# Fitting an antibody to the strands and loops of a Rieske domain

How does an antibody grip a surface where greasy side chains, charges and exposed backbone lie side by side? Covering hydrocarbon is generally favorable, but a polar group stripped of water needs a new partner. That is the problem posed by this site on a Rieske [2Fe-2S] domain-containing protein from Bacteroidota.

Target sequence: MDRKNFIKTCGFACIGGAVLSPLLQGCATADHYVKADTKGNILVIKKAEFIKTGGSGKASYHKYVILKNQQFGFPICIYRFAADEYTALLMRCTHKGCEVKPQGDFLVCPCHGSEFTNRGVVQSAPAQENLKAFIIKTDNENIYIQV

Starting antibody Fv: VH: QVQLQESGAELVRPGASVKLSCKASGYTFINDVMNWVKQRPGQGLEWIGNIQTGYGETNYNQKFKDKATLTVDKSSNTAYIQLSSPTSEDSAVYYCTRWYNKYDYWGQGTTLTVSA VL: DIQLTQSPALMSASPGEKVTMTCSASSSVIFFYWYQQKPRSSPKPWIYLASNLYSGVPARFSGSGSGTSYSLTISSMEAEDAATYYCQQETELLWTFGGGTKLELK

Predicted complex (target, then binder):
Amino acid sequence: MDRKNFIKTCGFACIGGAVLSPLLQGCATADHYVKADTKGNILVIKKAEFIKTGGSGKASYHKYVILKNQQFGFPICIYRFAADEYTALLMRCTHKGCEVKPQGDFLVCPCHGSEFTNRGVVQSAPAQENLKAFIIKTDNENIYIQV
Amino acid sequence: QVQLQESGAELVRPGASVKLSCKASGYTFINDVMNWVKQRPGQGLEWIGNIQTGYGETNYNQKFKDKATLTVDKSSNTAYIQLSSPTSEDSAVYYCTRWYNKYDYWGQGTTLTVSA
Amino acid sequence: DIQLTQSPALMSASPGEKVTMTCSASSSVIFFYWYQQKPRSSPKPWIYLASNLYSGVPARFSGSGSGTSYSLTISSMEAEDAATYYCQQETELLWTFGGGTKLELK
Repeated sequence: MDRKNFIKTCGFACIGGAVLSPLLQGCATADHYVKADTKGNILVIKKAEFIKTGGSGKASYHKYVILKNQQFGFPICIYRFAADEYTALLMRCTHKGCEVKPQGDFLVCPCHGSEFTNRGVVQSAPAQENLKAFIIKTDNENIYIQV
Repeated sequence: QVQLQESGAELVRPGASVKLSCKASGYTFINDVMNWVKQRPGQGLEWIGNIQTGYGETNYNQKFKDKATLTVDKSSNTAYIQLSSPTSEDSAVYYCTRWYNKYDYWGQGTTLTVSA
Repeated sequence: DIQLTQSPALMSASPGEKVTMTCSASSSVIFFYWYQQKPRSSPKPWIYLASNLYSGVPARFSGSGSGTSYSLTISSMEAEDAATYYCQQETELLWTFGGGTKLELK
């Protein structure tokens, strides 16, 4: 059954007393937070963390997941490009140190509007340097992030 | 497809600085680590050091800290090793090797000969 | 620095024989690799992350181990397996190679 299109447009969480409804959550792209195992200076996450649940039964993947990390004071955004291709980016803007936010295939600094690619390459001023990218290794099941 | 193209064989006189190159193609080296490995004739593999191609940050085997200088040119996707004051001990094959995710790609090696 | 000690330095095996060589690390490591090298050739990546075969590596090869103790096994020796095998580890982006195990056909 098709629902009215304004319910599907998202972002209208009521005015003046708004509550977050289950239908509005289905419209918004919620960030996917994950936990890692720690082995020394290595964070380990499962590749399975990128598998979407509750889909049509076809394999589908989150574009990125977010890992909270105490060591740097900022989360790590991990983009998936393929089964064996990932990029891990510190979510710290290189302009003034605000937390950048992933928005699909790129990241935006909410403070001054700097933009970065999903590989951390600076695209828009005022930032002039790329995001910190961590070295990644993978095997068949795991992603190893060297912090 | 990913390829590492190393510079051609070099013959140098003792003391004449030499710079070897390793050009990456088929992939953009923004977050890669380029390692350099030395092998003298009939000897084992020695790690020289590496460079993170996006940031230029380097790590060196302490044995090579005063011998080798690693640099990168991001615009050409090329990594370099410069050997200062070469001696006959520096005559070897020099390999570049890319490290990204699970892939370990090796160049075919550059033979350096330091003649008397 | 983490040291890798390969044993034996030299060994021989007849066709069909099971071969096992070892590599010991002076402290615990996580990223561990094996390379095969034949005379006048560059090293070939053989096993990554201790136990995963690279594409094109024959299924008779296996790798095992963790922490400080690692091994490479050939379930049934073949003539083309005669080569020198190097172990390698990475810790905090620093590499160490073992001294090599030369495997000869008997």

All structures and binding effects here come from computation, not experiment. Antibody residues are marked HC (heavy chain) or LC (light chain), and unmarked residues belong to the target. Numbering runs sequentially along each chain. Each mutant is built on, and compared with, the best design so far.

## The light chain around target Lys137

The first mutant is HC Asn31→Asp + LC Phe31→Trp + LC Glu90→Leu + LC Glu92→Asp. Originally, HC Asn31 rests on Ala133, and LC Phe31 lies against Ile42, Lys137, Tyr144 and Gln146. LC Glu90 forms a salt bridge with Lys137 and a hydrogen bond with Gln146, while LC Glu92 grazes Asn41. The combination is predicted to be strongly affinity-reducing. No reliable bound arrangement emerges, and this mutant alone cannot show which mutation is responsible.

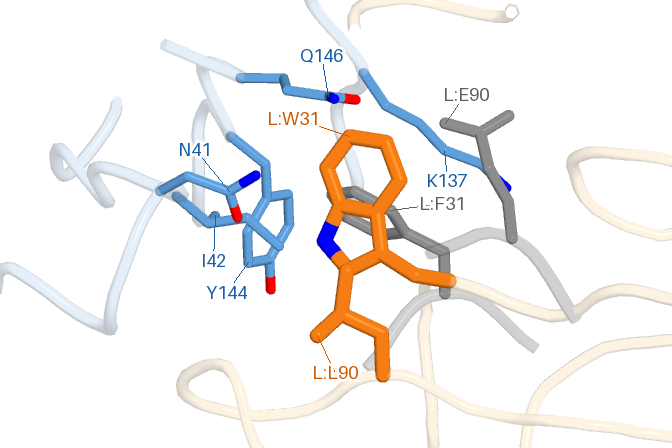
LC Phe31→Trp and LC Glu90→Leu near Ile42, Lys137, Tyr144 and Gln146, with old side chains gray, new ones orange and target residues blue. Here and below, any dashes link polar atoms that lie close in one sampled model; a bond that most other predictions lack is treated as absent in the text.

LC Phe31→Val changes only the CDR-L1 ring that spans Ile42, Lys137, Tyr144 and Gln146. When it is modeled, the complex is greatly destabilized, and the antibody cannot be placed with confidence. Valine is probably too short to cover the same patch.

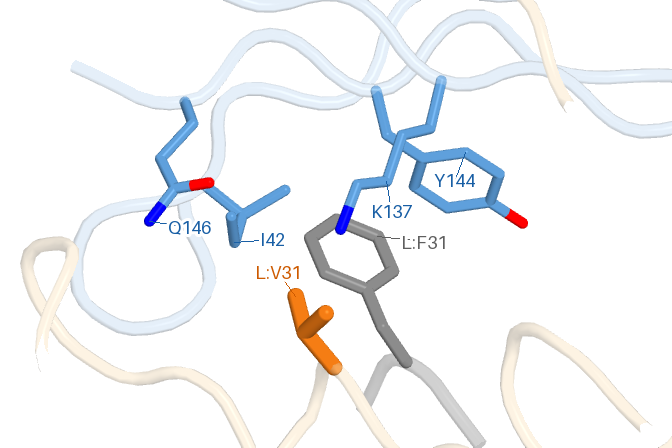
LC Phe31→Val beside Ile42, Lys137, Tyr144 and Gln146.

LC Glu90→Ile puts a hydrocarbon in place of the CDR-L3 carboxylate that meets Lys137 and Gln146. If tested, it should come out far behind the starting design. There are no trustworthy new contacts to inspect, but a likely cost is leaving the lysine's positive charge without its partner.

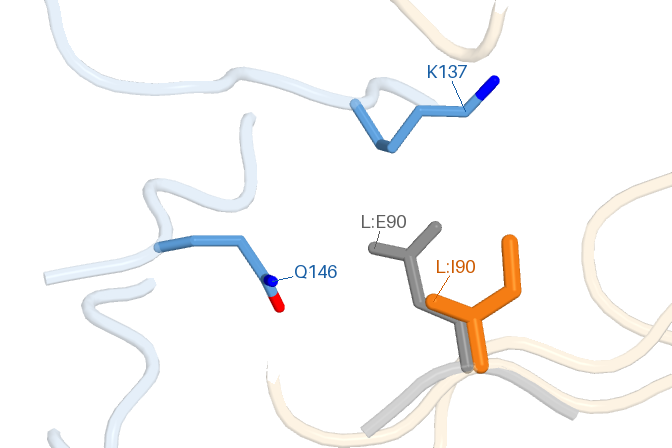
LC Glu90→Ile beside Lys137 and Gln146.

Next comes HC Thr53→Pro + HC Asn101→Gln + LC Glu90→Asp + LC Glu92→Leu. HC Thr53 has no lasting target contact, HC Asn101 leans on Asp84, LC Glu90 pairs with Lys137 and Gln146, and LC Glu92 skims Asn41. For this mutant, predicted association is about on par with the starting design, which is retained.

LC Asp90 keeps the salt bridge but not the hydrogen bond, suggesting that charge is what matters there. HC Gln101 reaches Glu85, Tyr86 and Ile136 and bonds to the Tyr86 backbone. LC Leu92 meets Asn41 and Gln146, while HC Pro53 stays out of contact. Gains and losses may be canceling.

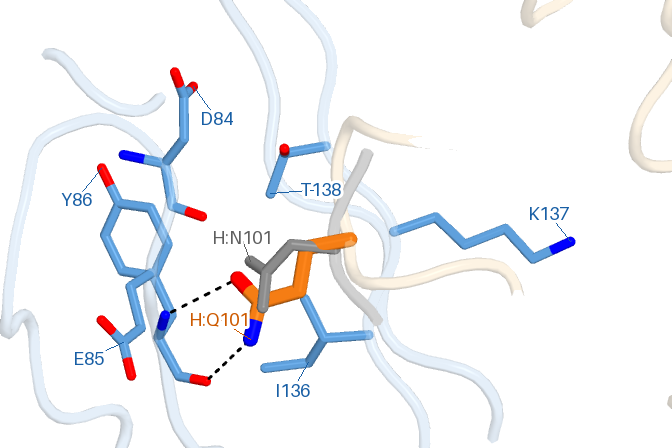
HC Asn101→Gln among Asp84, Glu85, Tyr86 and Ile136.

LC Phe31→Met returns to the ring lying over Ile42, Lys137, Tyr144 and Gln146. With methionine introduced, computed affinity falls sharply, and no dependable binding geometry is found. Hydrophobicity alone seems insufficient: a flexible, unbranched chain may fail to supply the shape this patch needs.

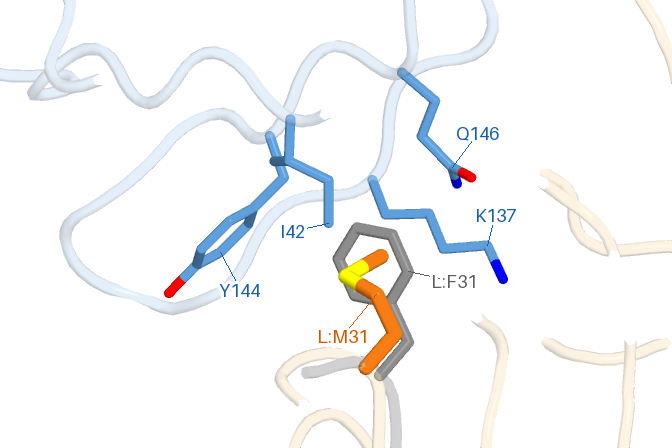
LC Phe31→Met beside Ile42, Lys137, Tyr144 and Gln146.

## CDR-H1 and CDR-H2 along the target's loops

HC Phe29→Tyr adds a hydroxyl to a CDR-H1 ring that has no persistent contact with the target. The prediction classes it as affinity-enhancing, and it becomes the best design so far.

The tyrosine only brushes Glu85, Tyr86, Thr87 and Arg119. Elsewhere, HC Ile30 settles onto Gly120 and Ala133, and HC Lys102 gains a hydrogen bond to Asn140, while LC Phe31 and LC Glu90 let go of Gln146. The benefit may come from a small reseating of the antibody more than from the hydroxyl's own contacts.

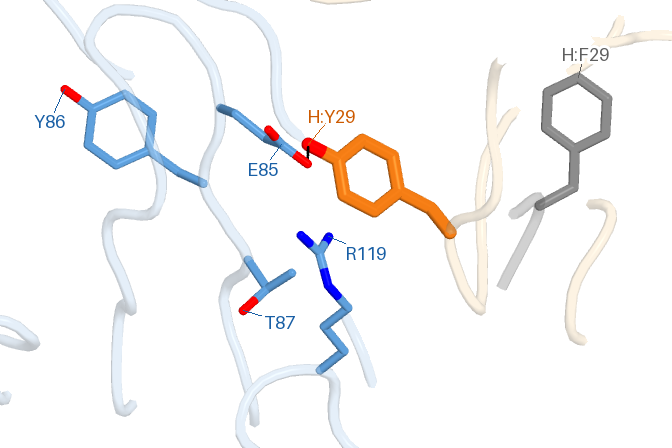
HC Phe29→Tyr near Glu85, Tyr86, Thr87 and Arg119.

HC Tyr55→Arg replaces a CDR-H2 residue that hydrogen-bonds to the backbone of Leu131 and Ala133. In the model, the stability of the complex is essentially unaffected, and the tyrosine stays. Arginine makes only glancing contact with Thr94, Asn130, Leu131 and Lys132. However, HC Asn101 gains packing and a backbone hydrogen bond with Thr138, which may offset the lost bonds.

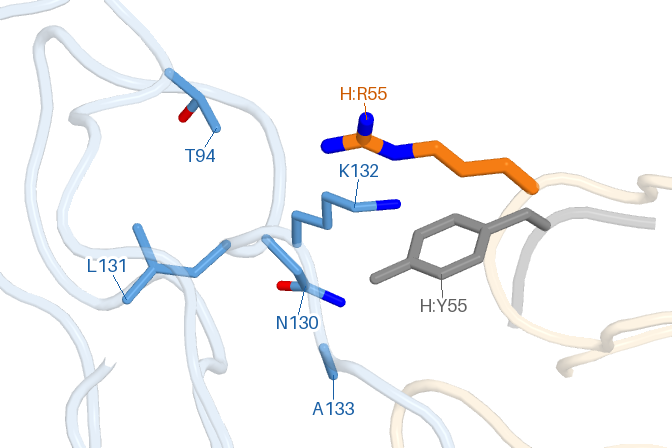
HC Tyr55→Arg near Asn130, Leu131, Lys132 and Ala133.

HC Ile30→Met + HC Asn31→Met + LC Leu49→Ser + LC Glu90→Thr alters both chains. HC Ile30 covers Gly120 and Ala133, HC Asn31 bonds to the Ala133 backbone, LC Leu49 lies on Asp139 and Tyr144, and LC Glu90 pairs with Lys137. This mutant is expected to trail the best design so far by a wide margin. It has no credible docked structure. Losing the salt bridge is a plausible cause, given LC Glu90→Ile, though the other mutations may contribute.

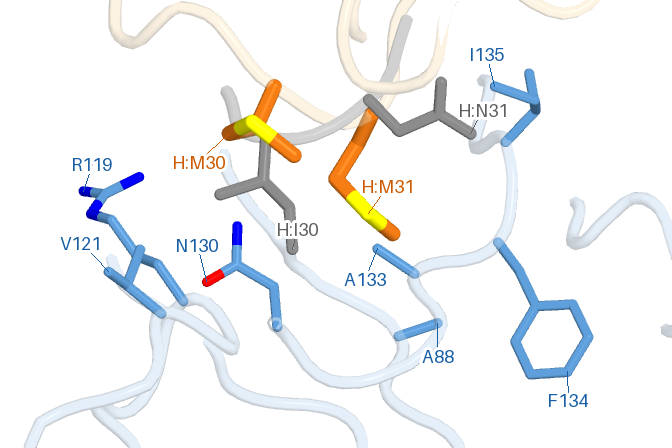
HC Ile30→Met and HC Asn31→Met, laid onto the earlier design's pose, near Val121, Asn130, Ala133 and Ile135.

HC Asn31→Tyr exchanges the amide bonded to the Ala133 backbone for a phenol. For this binder, predicted association is disfavored relative to the best design so far. The tyrosine touches Ala133 and hydrogen-bonds to Asn130, HC Asn101 bonds to the Asp84 backbone, and LC Phe31 regains Gln146. But HC Ile30 loses Gly120 and Ala133, and LC Leu93 loses Gln146. The ring appears to make its contacts at its neighbor's expense.

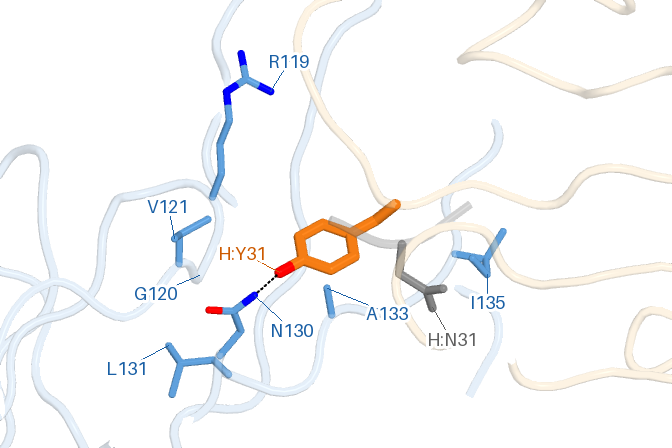
HC Asn31→Tyr near Gly120, Asn130 and Ala133.

## CDR-H3 and the light-chain loops across the strands

LC Val29→Leu lengthens a CDR-L1 residue that only just reaches Lys39. With leucine in place, predicted affinity holds about steady, and the mutation is not kept. The leucine makes no stable target contact, and HC Lys102 loses its bond to Asn140, so neither lost interaction seems to count for much.

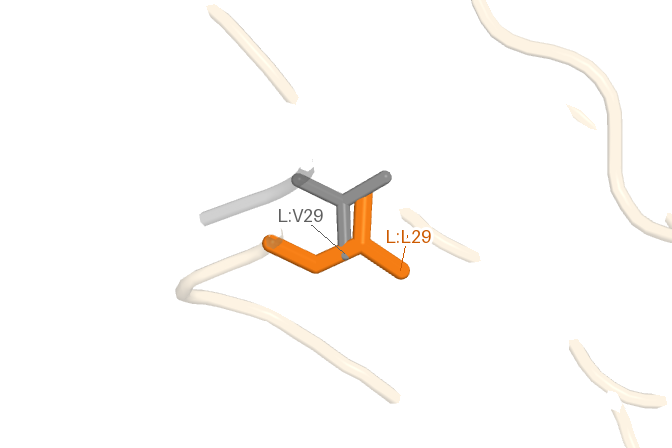
LC Val29→Leu, with no target residue close enough to draw.

HC Asn101→Gln, now on its own, adds a methylene to the CDR-H3 residue resting on Asp84. It is predicted to be affinity-enhancing and is carried forward with HC Tyr29. Glutamine lies against Glu85 and hydrogen-bonds to the Tyr86 backbone, while its own backbone bonds to that of Thr138. The extra reach probably lets one residue tie two target segments together. Its earlier appearance in a neutral combination shows that a useful mutation can go unnoticed in another context.

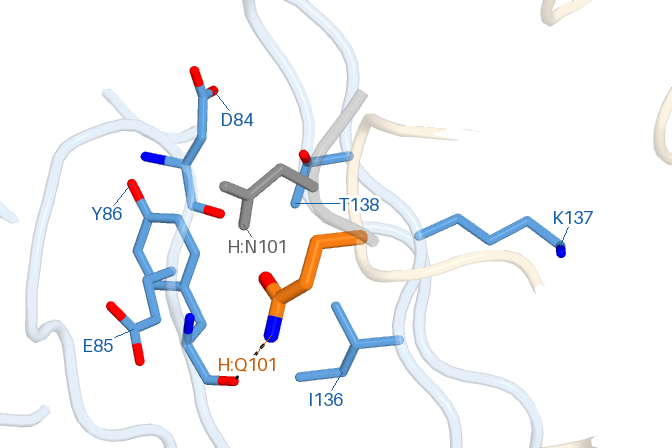
HC Asn101→Gln among Asp84, Glu85, Tyr86 and Thr138.

Now consider HC Tyr29→Arg + HC Tyr100→Asp + LC Phe31→Ile + LC Glu92→Asp. At this stage HC Tyr29 bonds to the Tyr86 backbone and touches Thr87, and HC Tyr100 bonds to Glu85. LC Phe31 covers Ile42, Lys137 and Tyr144, and LC Glu92 rests on Asn41. When these are modeled, the complex is about as stable as before, and none is adopted.

HC Arg29 keeps the backbone bond but sits near the like charge of Arg119, and HC Asp100 loses steady contact. LC Ile31 holds Ile42 and Lys137, and LC Asp92 adds a hydrogen bond to Asn41. HC Gln101 gains Ile136, and LC Tyr33 gains Lys137. A ring at LC 31 is thus not indispensable here: isoleucine may fit better than valine or methionine, or the other changes may compensate.

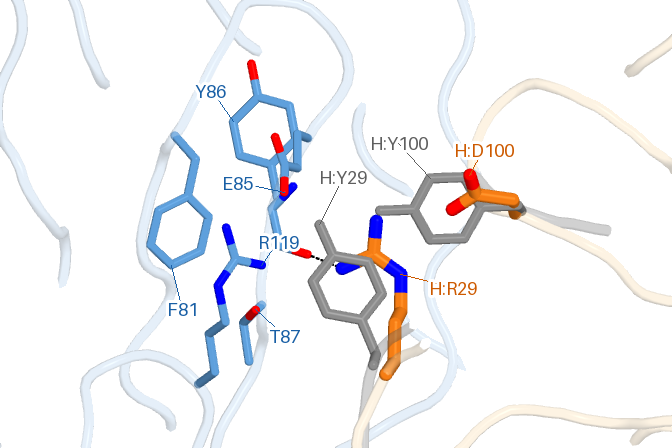
HC Tyr29→Arg and HC Tyr100→Asp near Glu85, Tyr86, Thr87 and Arg119.

LC Ile30→Leu moves the branch point of a side chain lying on Ile42. If tested, it should come out level with the best design so far, so isoleucine remains. Leucine still covers Ile42, and HC Gln101 picks up Ile136. Either isomer apparently serves.

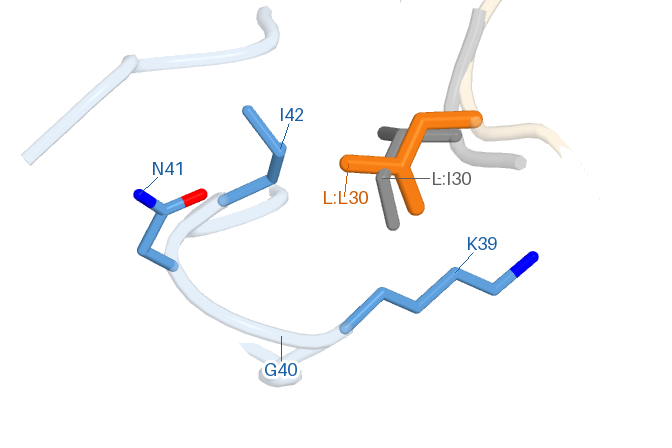
LC Ile30→Leu beside Lys39, Asn41 and Ile42.

HC Asn31→Val + LC Ile30→Leu + LC Leu49→Ser + LC Glu92→Ser places that swap in company. HC Asn31 bonds to the Ala133 backbone, LC Ile30 touches Ile42, LC Leu49 in CDR-L2 covers Asp139 and Tyr144, and LC Glu92 meets Asn41. Computed association is less favorable than for the best design so far.

HC Val31 touches Ala133 without the hydrogen bond, LC Ser49 bonds to Asp139 but leaves Tyr144, and LC Ser92 only skims Asn41 and Gln146. HC Tyr55 also loses its bond to Leu131. These losses presumably outweigh gains such as LC Leu30 reaching Lys39, but no single mutation can be blamed.

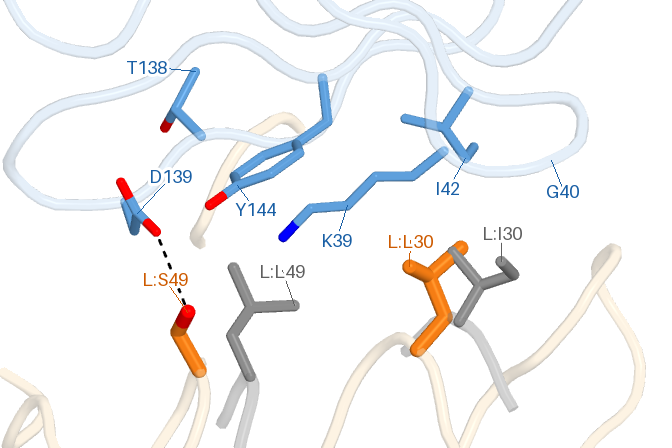
LC Leu49→Ser and LC Ile30→Leu near Lys39, Ile42, Asp139 and Tyr144.

## The stretch from target Ala133 to Lys137

HC Ile30→Leu + HC Asn31→Ser + HC Trp99→Gln + LC Glu92→Asp spans the site. HC Ile30 contacts Gly120, Asn130 and Ala133, HC Asn31 bonds to the Ala133 backbone, HC Trp99 presses on Lys137, and LC Glu92 touches Asn41. With these introduced, predicted affinity rises, and all four are carried forward.

HC Leu30 adds Val121 to its contacts, and HC Ser31 fits against Ala133 and Ile135. HC Gln99 hydrogen-bonds to Lys137, and LC Asp92 to Asn41 and Gln146. Elsewhere, HC Tyr29 meets Arg119, HC Gln52 meets Ile135, and HC Gln101 pairs backbones with Ile136, although LC Ile30 leaves Ile42. Closer CDR-H1 packing and better polar pairing may both help, but the credit belongs to the set.

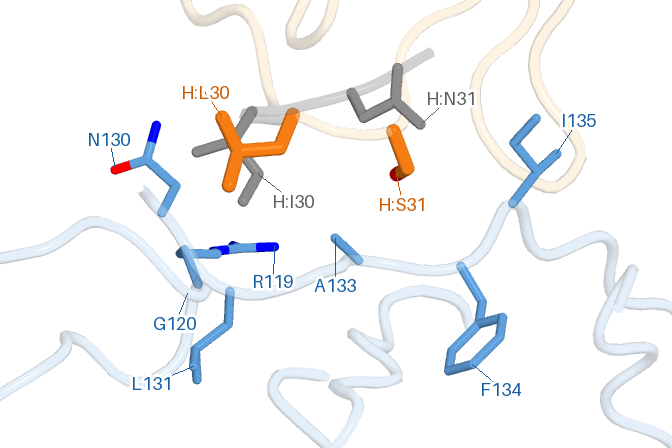
HC Ile30→Leu and HC Asn31→Ser near Gly120, Asn130, Ala133 and Ile135.

HC Ser31→Trp puts an indole where serine meets Ala133 and Ile135. The prediction marks it as affinity-reducing, so serine stays. Tryptophan bonds to the Arg119 backbone and lies on Asn130 and Ala133, but HC Leu30 loses Gly120, Asn130 and Ala133. As with tyrosine, a large ring here seems to displace its neighbor.

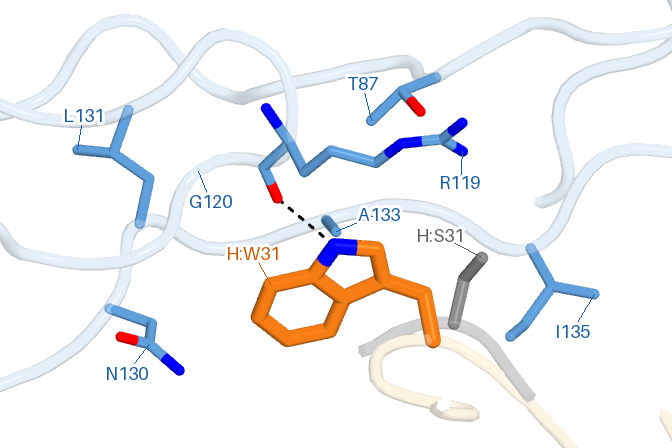
HC Ser31→Trp near Arg119, Gly120, Asn130 and Ala133.

## The interface as a whole

The best design overall carries HC Phe29→Tyr + HC Ile30→Leu + HC Asn31→Ser + HC Trp99→Gln + HC Asn101→Gln + LC Glu92→Asp. It is predicted to bind far better than the starting design, and its interface is modeled with confidence.

Final sequence: VH: QVQLQESGAELVRPGASVKLSCKASGYTYLSDVMNWVKQRPGQGLEWIGNIQTGYGETNYNQKFKDKATLTVDKSSNTAYIQLSSPTSEDSAVYYCTRQYQKYDYWGQGTTLTVSA VL: DIQLTQSPALMSASPGEKVTMTCSASSSVIFFYWYQQKPRSSPKPWIYLASNLYSGVPARFSGSGSGTSYSLTISSMEAEDAATYYCQQETDLLWTFGGGTKLELK

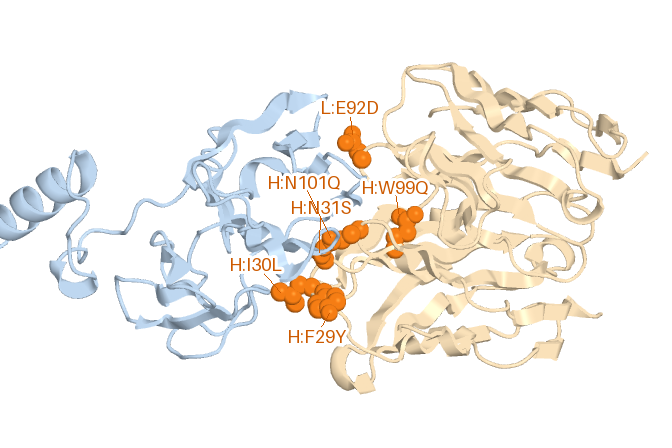
The whole final complex, with the target pale blue, the antibody pale orange and the side chains that differ from the start as orange spheres.

The predictions favor a binder that surrounds Lys137 with complementary chemistry. That means a carboxylate at LC 90 and a substantial hydrophobe at LC 31, where phenylalanine also covers Ile42 and Tyr144. In the best design, HC Gln99 and LC Tyr33 add hydrogen bonds to the lysine, and LC Asp92 bonds to Asn41 and Gln146.

On the heavy chain, they favor tyrosine at HC 29, a branched aliphatic residue at HC 30 and a small polar one at HC 31. Glutamine at HC 101 reaches exposed target backbone, beside the salt bridge from HC Lys102 to Asp84. HC Val33 and LC Leu93 cover Ile135, although neither is varied here.

The predictions argue against removing the charge at LC 90, placing valine or methionine at LC 31, and putting large aromatics at HC 31. Serine at LC 49 is suspect, though it appears only in combinations. At this site, a new contact is best judged together with what its neighbors give up to make room for it.